# Nanobody design against the GGDEF domain of DgcQ

The starting design is a 125-residue nanobody with no reliably predicted position on its target, the GGDEF domain of the probable diguanylate cyclase DgcQ from Escherichia coli.

Target sequence: HPFSVIQVDLDHFKAINDRFGHQAGDRVLSHAAGLISSSLRAQDVAGRVGGEEFCVILPGASLTEAAEVAERIRLKLNEKEMLIAKSTTIRISASLGVSSSEETGDYDFEQLQSLADRRLYLAKQAGRNRVFASDN

Starting nanobody: EVQLVESGGGLVQPGGSLRLSCAASRFLLRFYYLYWVRQAPGKGLEWVSEIDTRSGTTKYPDSVKGRFTISRDNAKNTLYLQMNSLRPEDTAVYYCAAEEDIYDGGDSTLIVRYRGQGTLVTVSS

Backbone model:
Amino acid sequence: HPFSVIQVDLDHFKAINDRFGHQAGDRVLSHAAGLISSSLRAQDVAGRVGGEEFCVILPGASLTEAAEVAERIRLKLNEKEMLIAKSTTIRISASLGVSSSEETGDYDFEQLQSLADRRLYLAKQAGRNRVFASDN
Amino acid sequence: EVQLVESGGGLVQPGGSLRLSCAASRFLLRFYYLYWVRQAPGKGLEWVSEIDTRSGTTKYPDSVKGRFTISRDNAKNTLYLQMNSLRPEDTAVYYCAAEEDIYDGGDSTLIVRYRGQGTLVTVSS
Repeated sequence: HPFSVIQVDLDHFKAINDRFGHQAGDRVLSHAAGLISSSLRAQDVAGRVGGEEFCVILPGASLTEAAEVAERIRLKLNEKEMLIAKSTTIRISASLGVSSSEETGDYDFEQLQSLADRRLYLAKQAGRNRVFASDN
Repeated sequence: EVQLVESGGGLVQPGGSLRLSCAASRFLLRFYYLYWVRQAPGKGLEWVSEIDTRSGTTKYPDSVKGRFTISRDNAKNTLYLQMNSLRPEDTAVYYCAAEEDIYDGGDSTLIVRYRGQGTLVTVSS
């Protein structure tokens, strides 16, 4: 059975902290975590792995299925404005990288996470607010 | 902190006119995209006018075009909405808003929108 990994990084998180303060940044992280969790099935696992980074594990998901989940997360994060202050809203976005055991033939989580992380980096370089599920 | 304060709302008969004002503090309106939006009871937000900071070009949806006029006075740092020929369906809380894009070196931007607390306009016979 395939096993897939999504690496998620919130776009512009430093700018949010710099402009609105770290308490507002923490609210953004909580908001994002909720939206990510609401996009997942009971068997899926999500966790924060850095200051603005999340990792999602999709047991049984093919690369294609994982890419669809990642796009659903991206759209949900970017769909609605959130209140960041009394009279101020922002529209957040995320960049995401996806990998799957079916493409490597290896179930090593560290390798899959590293591959997803590289694709996350490529998504950021390509302009953010997007999903990369391949190296092209 | 940025603040937008609307005023000028009230009760008016159909066919009447009102002028809404939006005073800004702690930022200069001339550097922002400026909007009026409204929310009728039980409904979502509807855009009713905007003014482009660069060109000064104004835009209106068909529902208010020809009746509403957005303007700004940069010296007073105030945005206005002149509403003429008011109808019962114009009843709503009206908000002024300002939007900026924060660019941090990528191809995308963080969109920040500031909105006031609103002023109620009631059009009733």

Structures and outcomes are computed rather than measured, with each replacement judged by how its predicted interface scores. Numbering runs sequentially along each chain and follows no antibody scheme. Each trial modifies the baseline, the best design so far, and every replacement is in the binder.

1. What does Arg30→Ser + Thr53→Val, in CDR1 and CDR2 respectively, do to the starting design? The pair scores above it and becomes the baseline. The nanobody now takes a defined position, yet neither new residue touches the target consistently. The contacts do not explain the gain, and neither replacement can be credited alone.

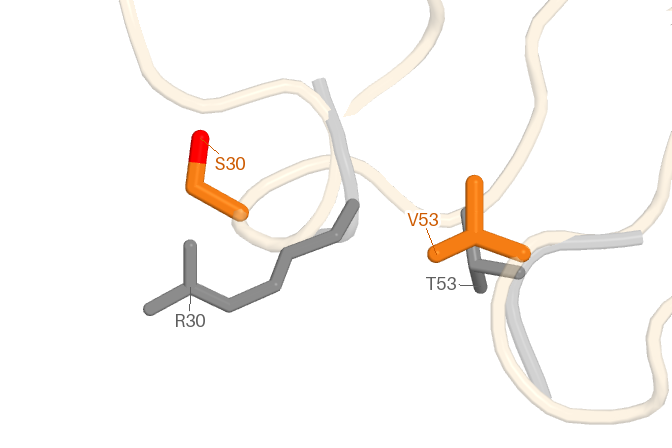
Arg30→Ser + Thr53→Val, with the old binder overlaid on the new pose, old side chains gray and new ones orange; target residues, otherwise blue, are too distant to appear. These views use one predicted model apiece and draw its polar contacts as dashes; the text counts only contacts that most of the models share.

2. How does Thr109→Leu in CDR3 fare? It scores below the baseline and is dropped. Thr109 only grazes target His12, but with leucine the nanobody can no longer be placed reliably. So faint a contact offers little explanation for the loss.

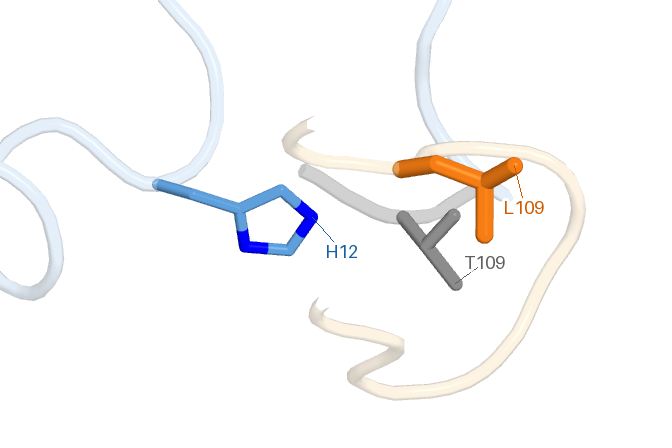
Thr109→Leu beside target His12.

3. What follows from Asp107→Trp + Tyr114→Gln, both in CDR3? The design scores far below the baseline, which stands. Asp107 had packed against target Gly127 and formed a salt bridge with target Arg130, while Tyr114 hydrogen-bonded to target Arg19 and rested on Thr88. The variant has no settled pose; losing either the charge or the tyrosine ring could be responsible, as could tryptophan's bulk.

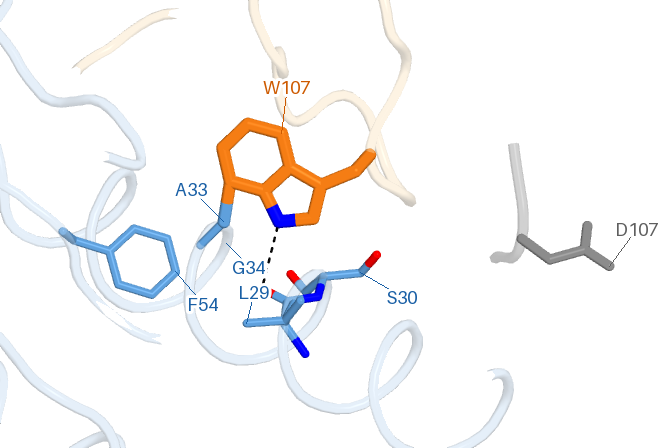
Asp107→Trp, with the old binder overlaid on the new pose and target Leu29, Ser30, Ala33, Gly34 and Phe54 drawn.

4. Where does the CDR3 pair Ser108→Asn + Thr109→Leu land? It scores below the baseline and is discarded. Ser108 had hydrogen-bonded to target His12 and the backbone of target Gly127, and the pose is now uncertain. Since Leu109 already lowers the score by itself, asparagine cannot be singled out.

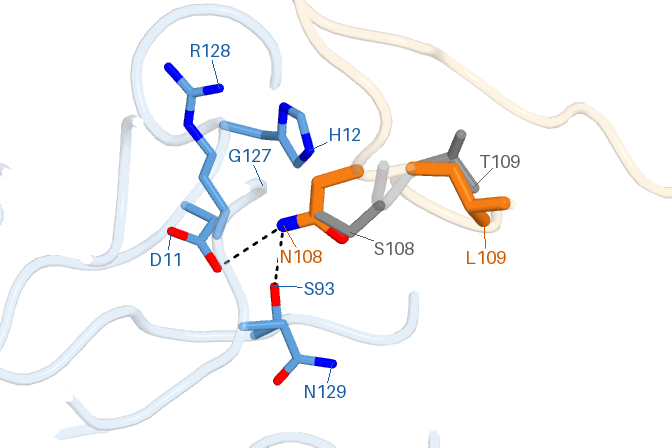
Ser108→Asn + Thr109→Leu among target residues including His12, Gly127 and Arg128.

5. What happens with Ser108→Gln + Arg113→Tyr in CDR3? The result scores about level with the baseline, which is retained. Gln108 trades serine's bonds for a backbone hydrogen bond to target His12. Tyr113 keeps the packing on target Glu81 and the backbone bond with target Thr89, but gives up both the Glu81 salt bridge and a like-charge approach to target Arg91. Binder Leu110 also leaves target Ile90. Gains and losses may cancel.

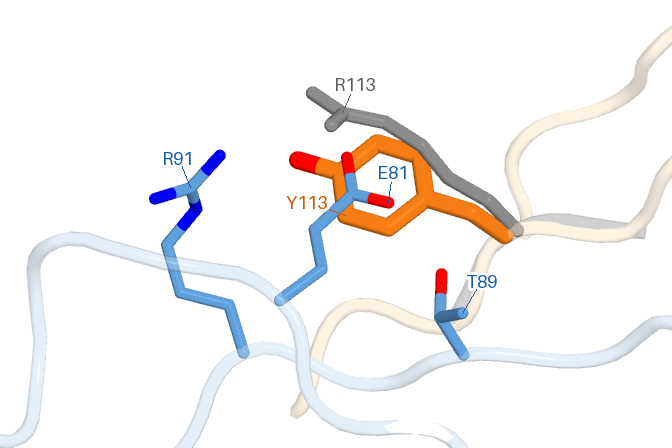
Arg113→Tyr with target Glu81, Thr89 and Arg91.

6. How does the design respond to Glu100→Trp in CDR3? It scores far below the baseline, so glutamate stays. Glu100 had formed a salt bridge with target Arg19, and with tryptophan no dependable pose emerges. A large neutral ring cannot supply that charge pairing and may also crowd the site.

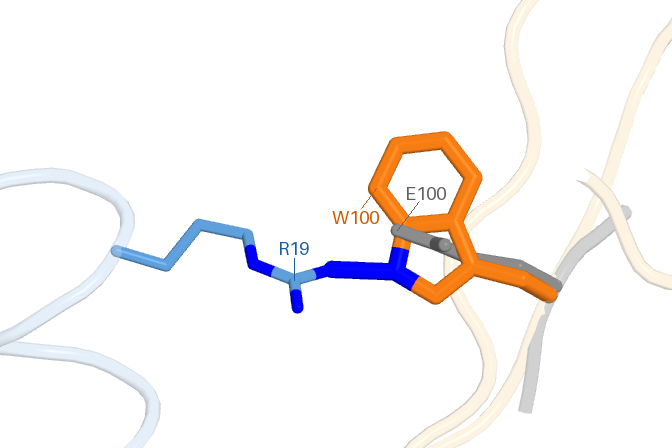
Glu100→Trp beside target Arg19.

7. What is the effect of Ile111→Ser in CDR3? Serine scores below the baseline and is not kept. The backbone hydrogen bond with target Arg91 survives, but isoleucine's packing against that residue disappears, and binder Leu110 loses its hold on target Ile16 and Ile90. New polar contacts with target Arg128 and His12 apparently fail to make up for the lost packing.

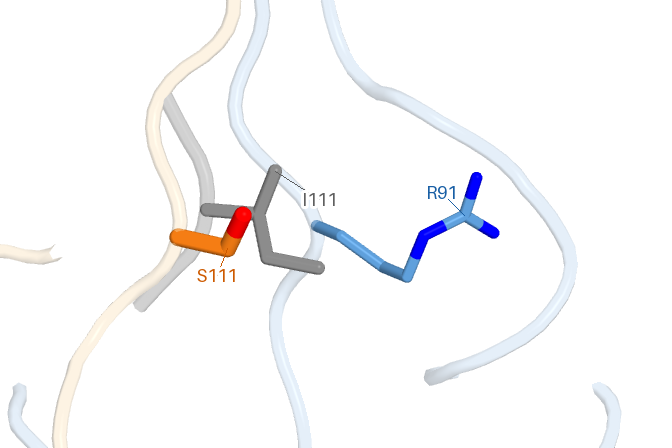
Ile111→Ser beside target Arg91.

8. How does Asp107→Gln + Ser108→Leu in CDR3 compare? Scoring far below the baseline, it is set aside. The pair removes the charge that met target Arg130 and the serine hydroxyl near target His12 and Gly127, and the placement becomes unreliable. This polar patch probably suits the original residues better, though their separate shares are unknown.

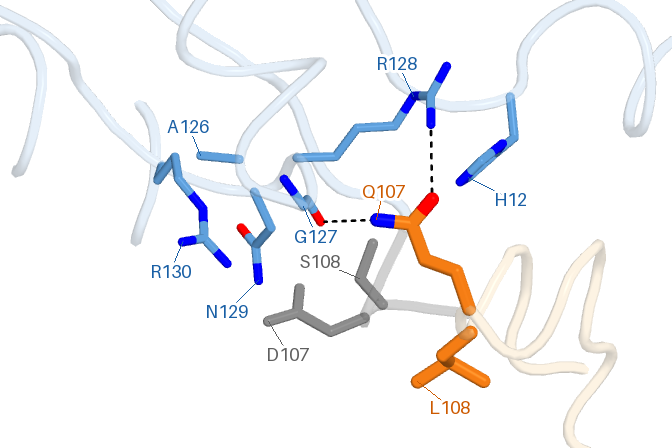
Asp107→Gln + Ser108→Leu with target His12 and the stretch from Ala126 to Arg130.

9. What comes of Val53→Thr + Ile102→Leu, in CDR2 and CDR3? The variant scores below the baseline, so Val53 and Ile102 remain. Val53 had no consistent target contact and Ile102 only brushed target Arg19, yet the pose becomes doubtful. These contacts leave the decline unexplained.

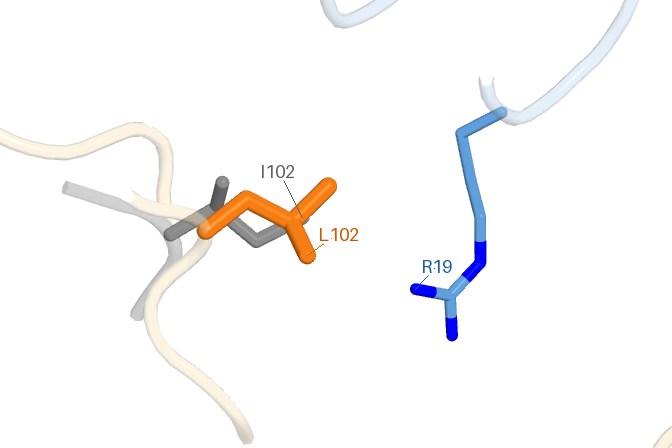
Ile102→Leu beside target Arg19.

10. How does Tyr32→Arg in CDR1 fare? It scores above the baseline and is carried forward. Neither side chain makes lasting contact with the target, and the only contact change is that binder Leu110 stops packing against target Ile90. Any benefit is presumably indirect.

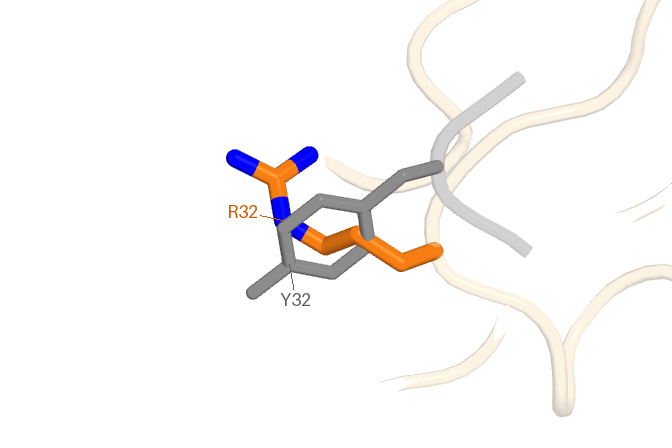
Tyr32→Arg, with no target residue near enough to draw.

11. What does Arg113→Lys in CDR3 do? The two score about the same, and the baseline keeps arginine. Lysine reproduces the packing and salt bridge with target Glu81, the backbone bond with target Thr89 and the like-charge approach to target Arg91. The two positive side chains appear interchangeable here.

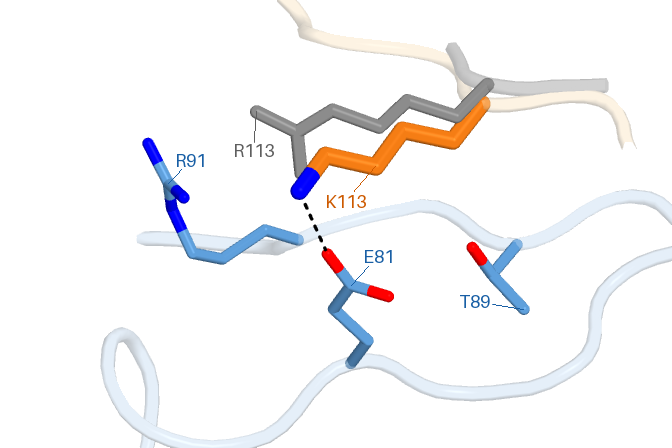
Arg113→Lys with target Glu81, Thr89 and Arg91.

12. Where does the CDR3 pair Thr109→Gln + Tyr114→Leu land? It scores far below the baseline and is dropped. Thr109 had skimmed target His12, whereas Tyr114 engaged target Arg19 and Thr88, and no reliable pose remains. Leucine lacks tyrosine's ring and hydroxyl. Both trials that remove Tyr114 fall steeply, suggesting that it matters, although neither isolates it.

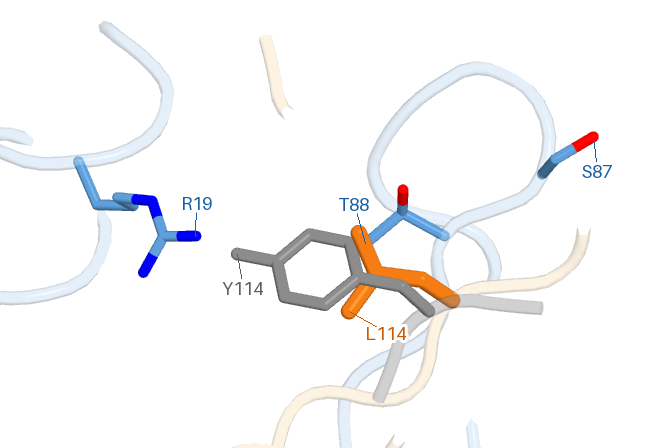
Tyr114→Leu with target Arg19, Ser87 and Thr88.

13. What happens with Thr109→Tyr + Arg113→Asn in CDR3? This pair scores above the baseline, and both replacements are adopted. Tyr109, like threonine, only grazes target His12. Asn113 hydrogen-bonds to target Glu81 and keeps the backbone bond with target Thr89, while binder Asp104 gains packing on target Ala15. Asparagine may help by engaging Glu81 without bringing a positive charge near target Arg91.

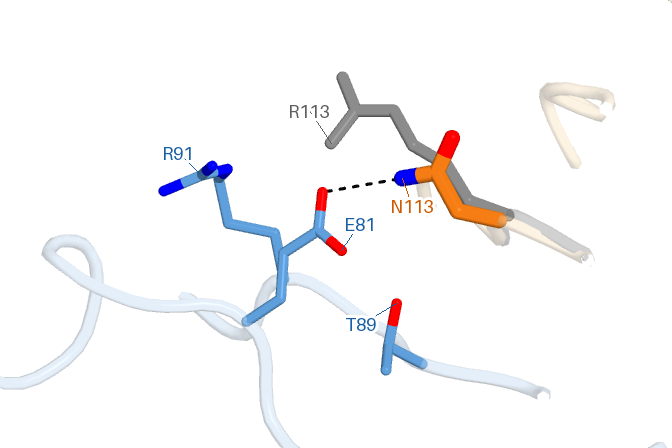
Arg113→Asn with target Glu81, Thr89 and Arg91.

14. What follows from Asn113→Arg alone, with Tyr109 still present? The reversal scores below the baseline, so Asn113 stays. Arginine restores the salt bridge with target Glu81 along with the like charge near target Arg91. Binder Asp107 gains contacts with target Gly127 and Arg130, but binder Ile102 and Asp104 lose their packing on target Arg19 and Ala15, respectively. This isolates a preference for asparagine and shows that added salt bridges need not improve a design.

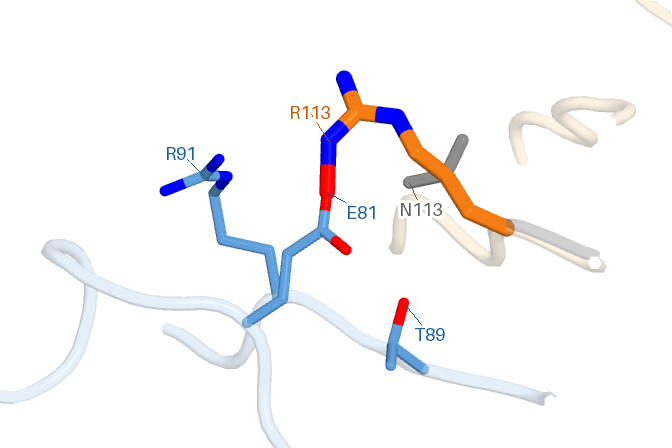
Asn113→Arg with target Glu81, Thr89 and Arg91.

15. How does Arg26→Asp + Glu100→Leu, in CDR1 and CDR3, compare? It scores below the baseline and is not adopted. Asp26 removes a positive charge near target Arg19 but finds no stable partner, and Leu100 merely brushes Arg19 where glutamate made a salt bridge. Binder Asp104 loses packing on target His12 and Ala15, while contacts appear at target Glu81, Ser87 and Thr88. The missing salt bridge is a plausible cause, consistent with trial 6.

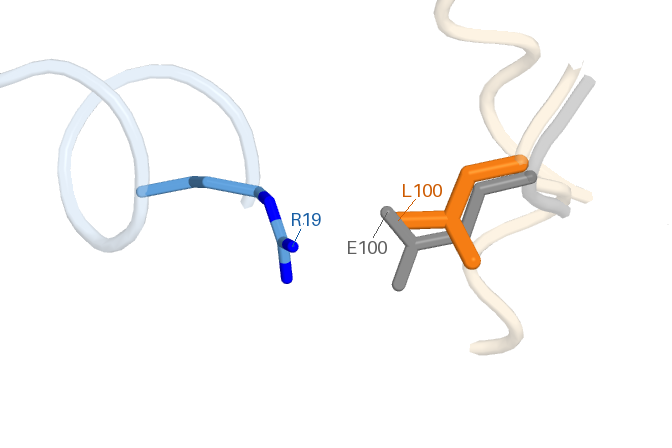
Glu100→Leu beside target Arg19.

The best design comes from trial 13 and carries Arg30→Ser + Tyr32→Arg + Thr53→Val + Thr109→Tyr + Arg113→Asn. It scores far above the start, and its interface is predicted with moderate confidence.

Final nanobody: EVQLVESGGGLVQPGGSLRLSCAASRFLLSFRYLYWVRQAPGKGLEWVSEIDVRSGTTKYPDSVKGRFTISRDNAKNTLYLQMNSLRPEDTAVYYCAAEEDIYDGGDSYLIVNYRGQGTLVTVSS

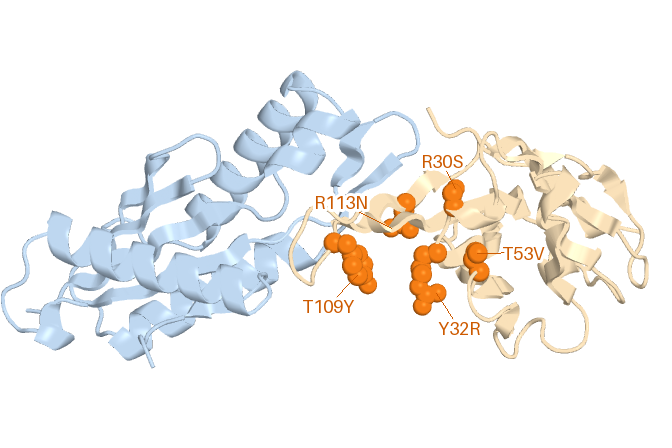
The final complex, with the target pale blue, the binder pale orange and side chains that differ from the start as orange spheres.

The predictions favor an interface carried by CDR3. The backbones of binder Ile111, Asn113 and framework Arg115 pair with target Arg91, Thr89 and Ser87, along a strand and its adjoining loop. Hydrophobic side chains fill in around them: binder Leu110 against target His12 and Ile16, Ile111 against target Arg91, and Val112 against target Phe20 and Ile90.

Around the target's helical Arg19, the predictions favor an acidic residue at binder position 100 and, on evidence from paired replacements, tyrosine at 114. At 113, a neutral hydrogen-bonding partner for target Glu81 is preferred to arginine. A polar residue at 108 appears to suit target His12, which binder Asp104 also engages. Binder Ser30, Arg32 and Val53 are worth retaining, although no direct contact explains their role.

The replacements to avoid are those that remove the charge at 100, shrink Ile111 to serine or put leucine at 109, where tyrosine is tolerated. Replacing Tyr114 or Asp107 also looks risky, though neither is changed alone and Asp107 makes no steady contact in the final model.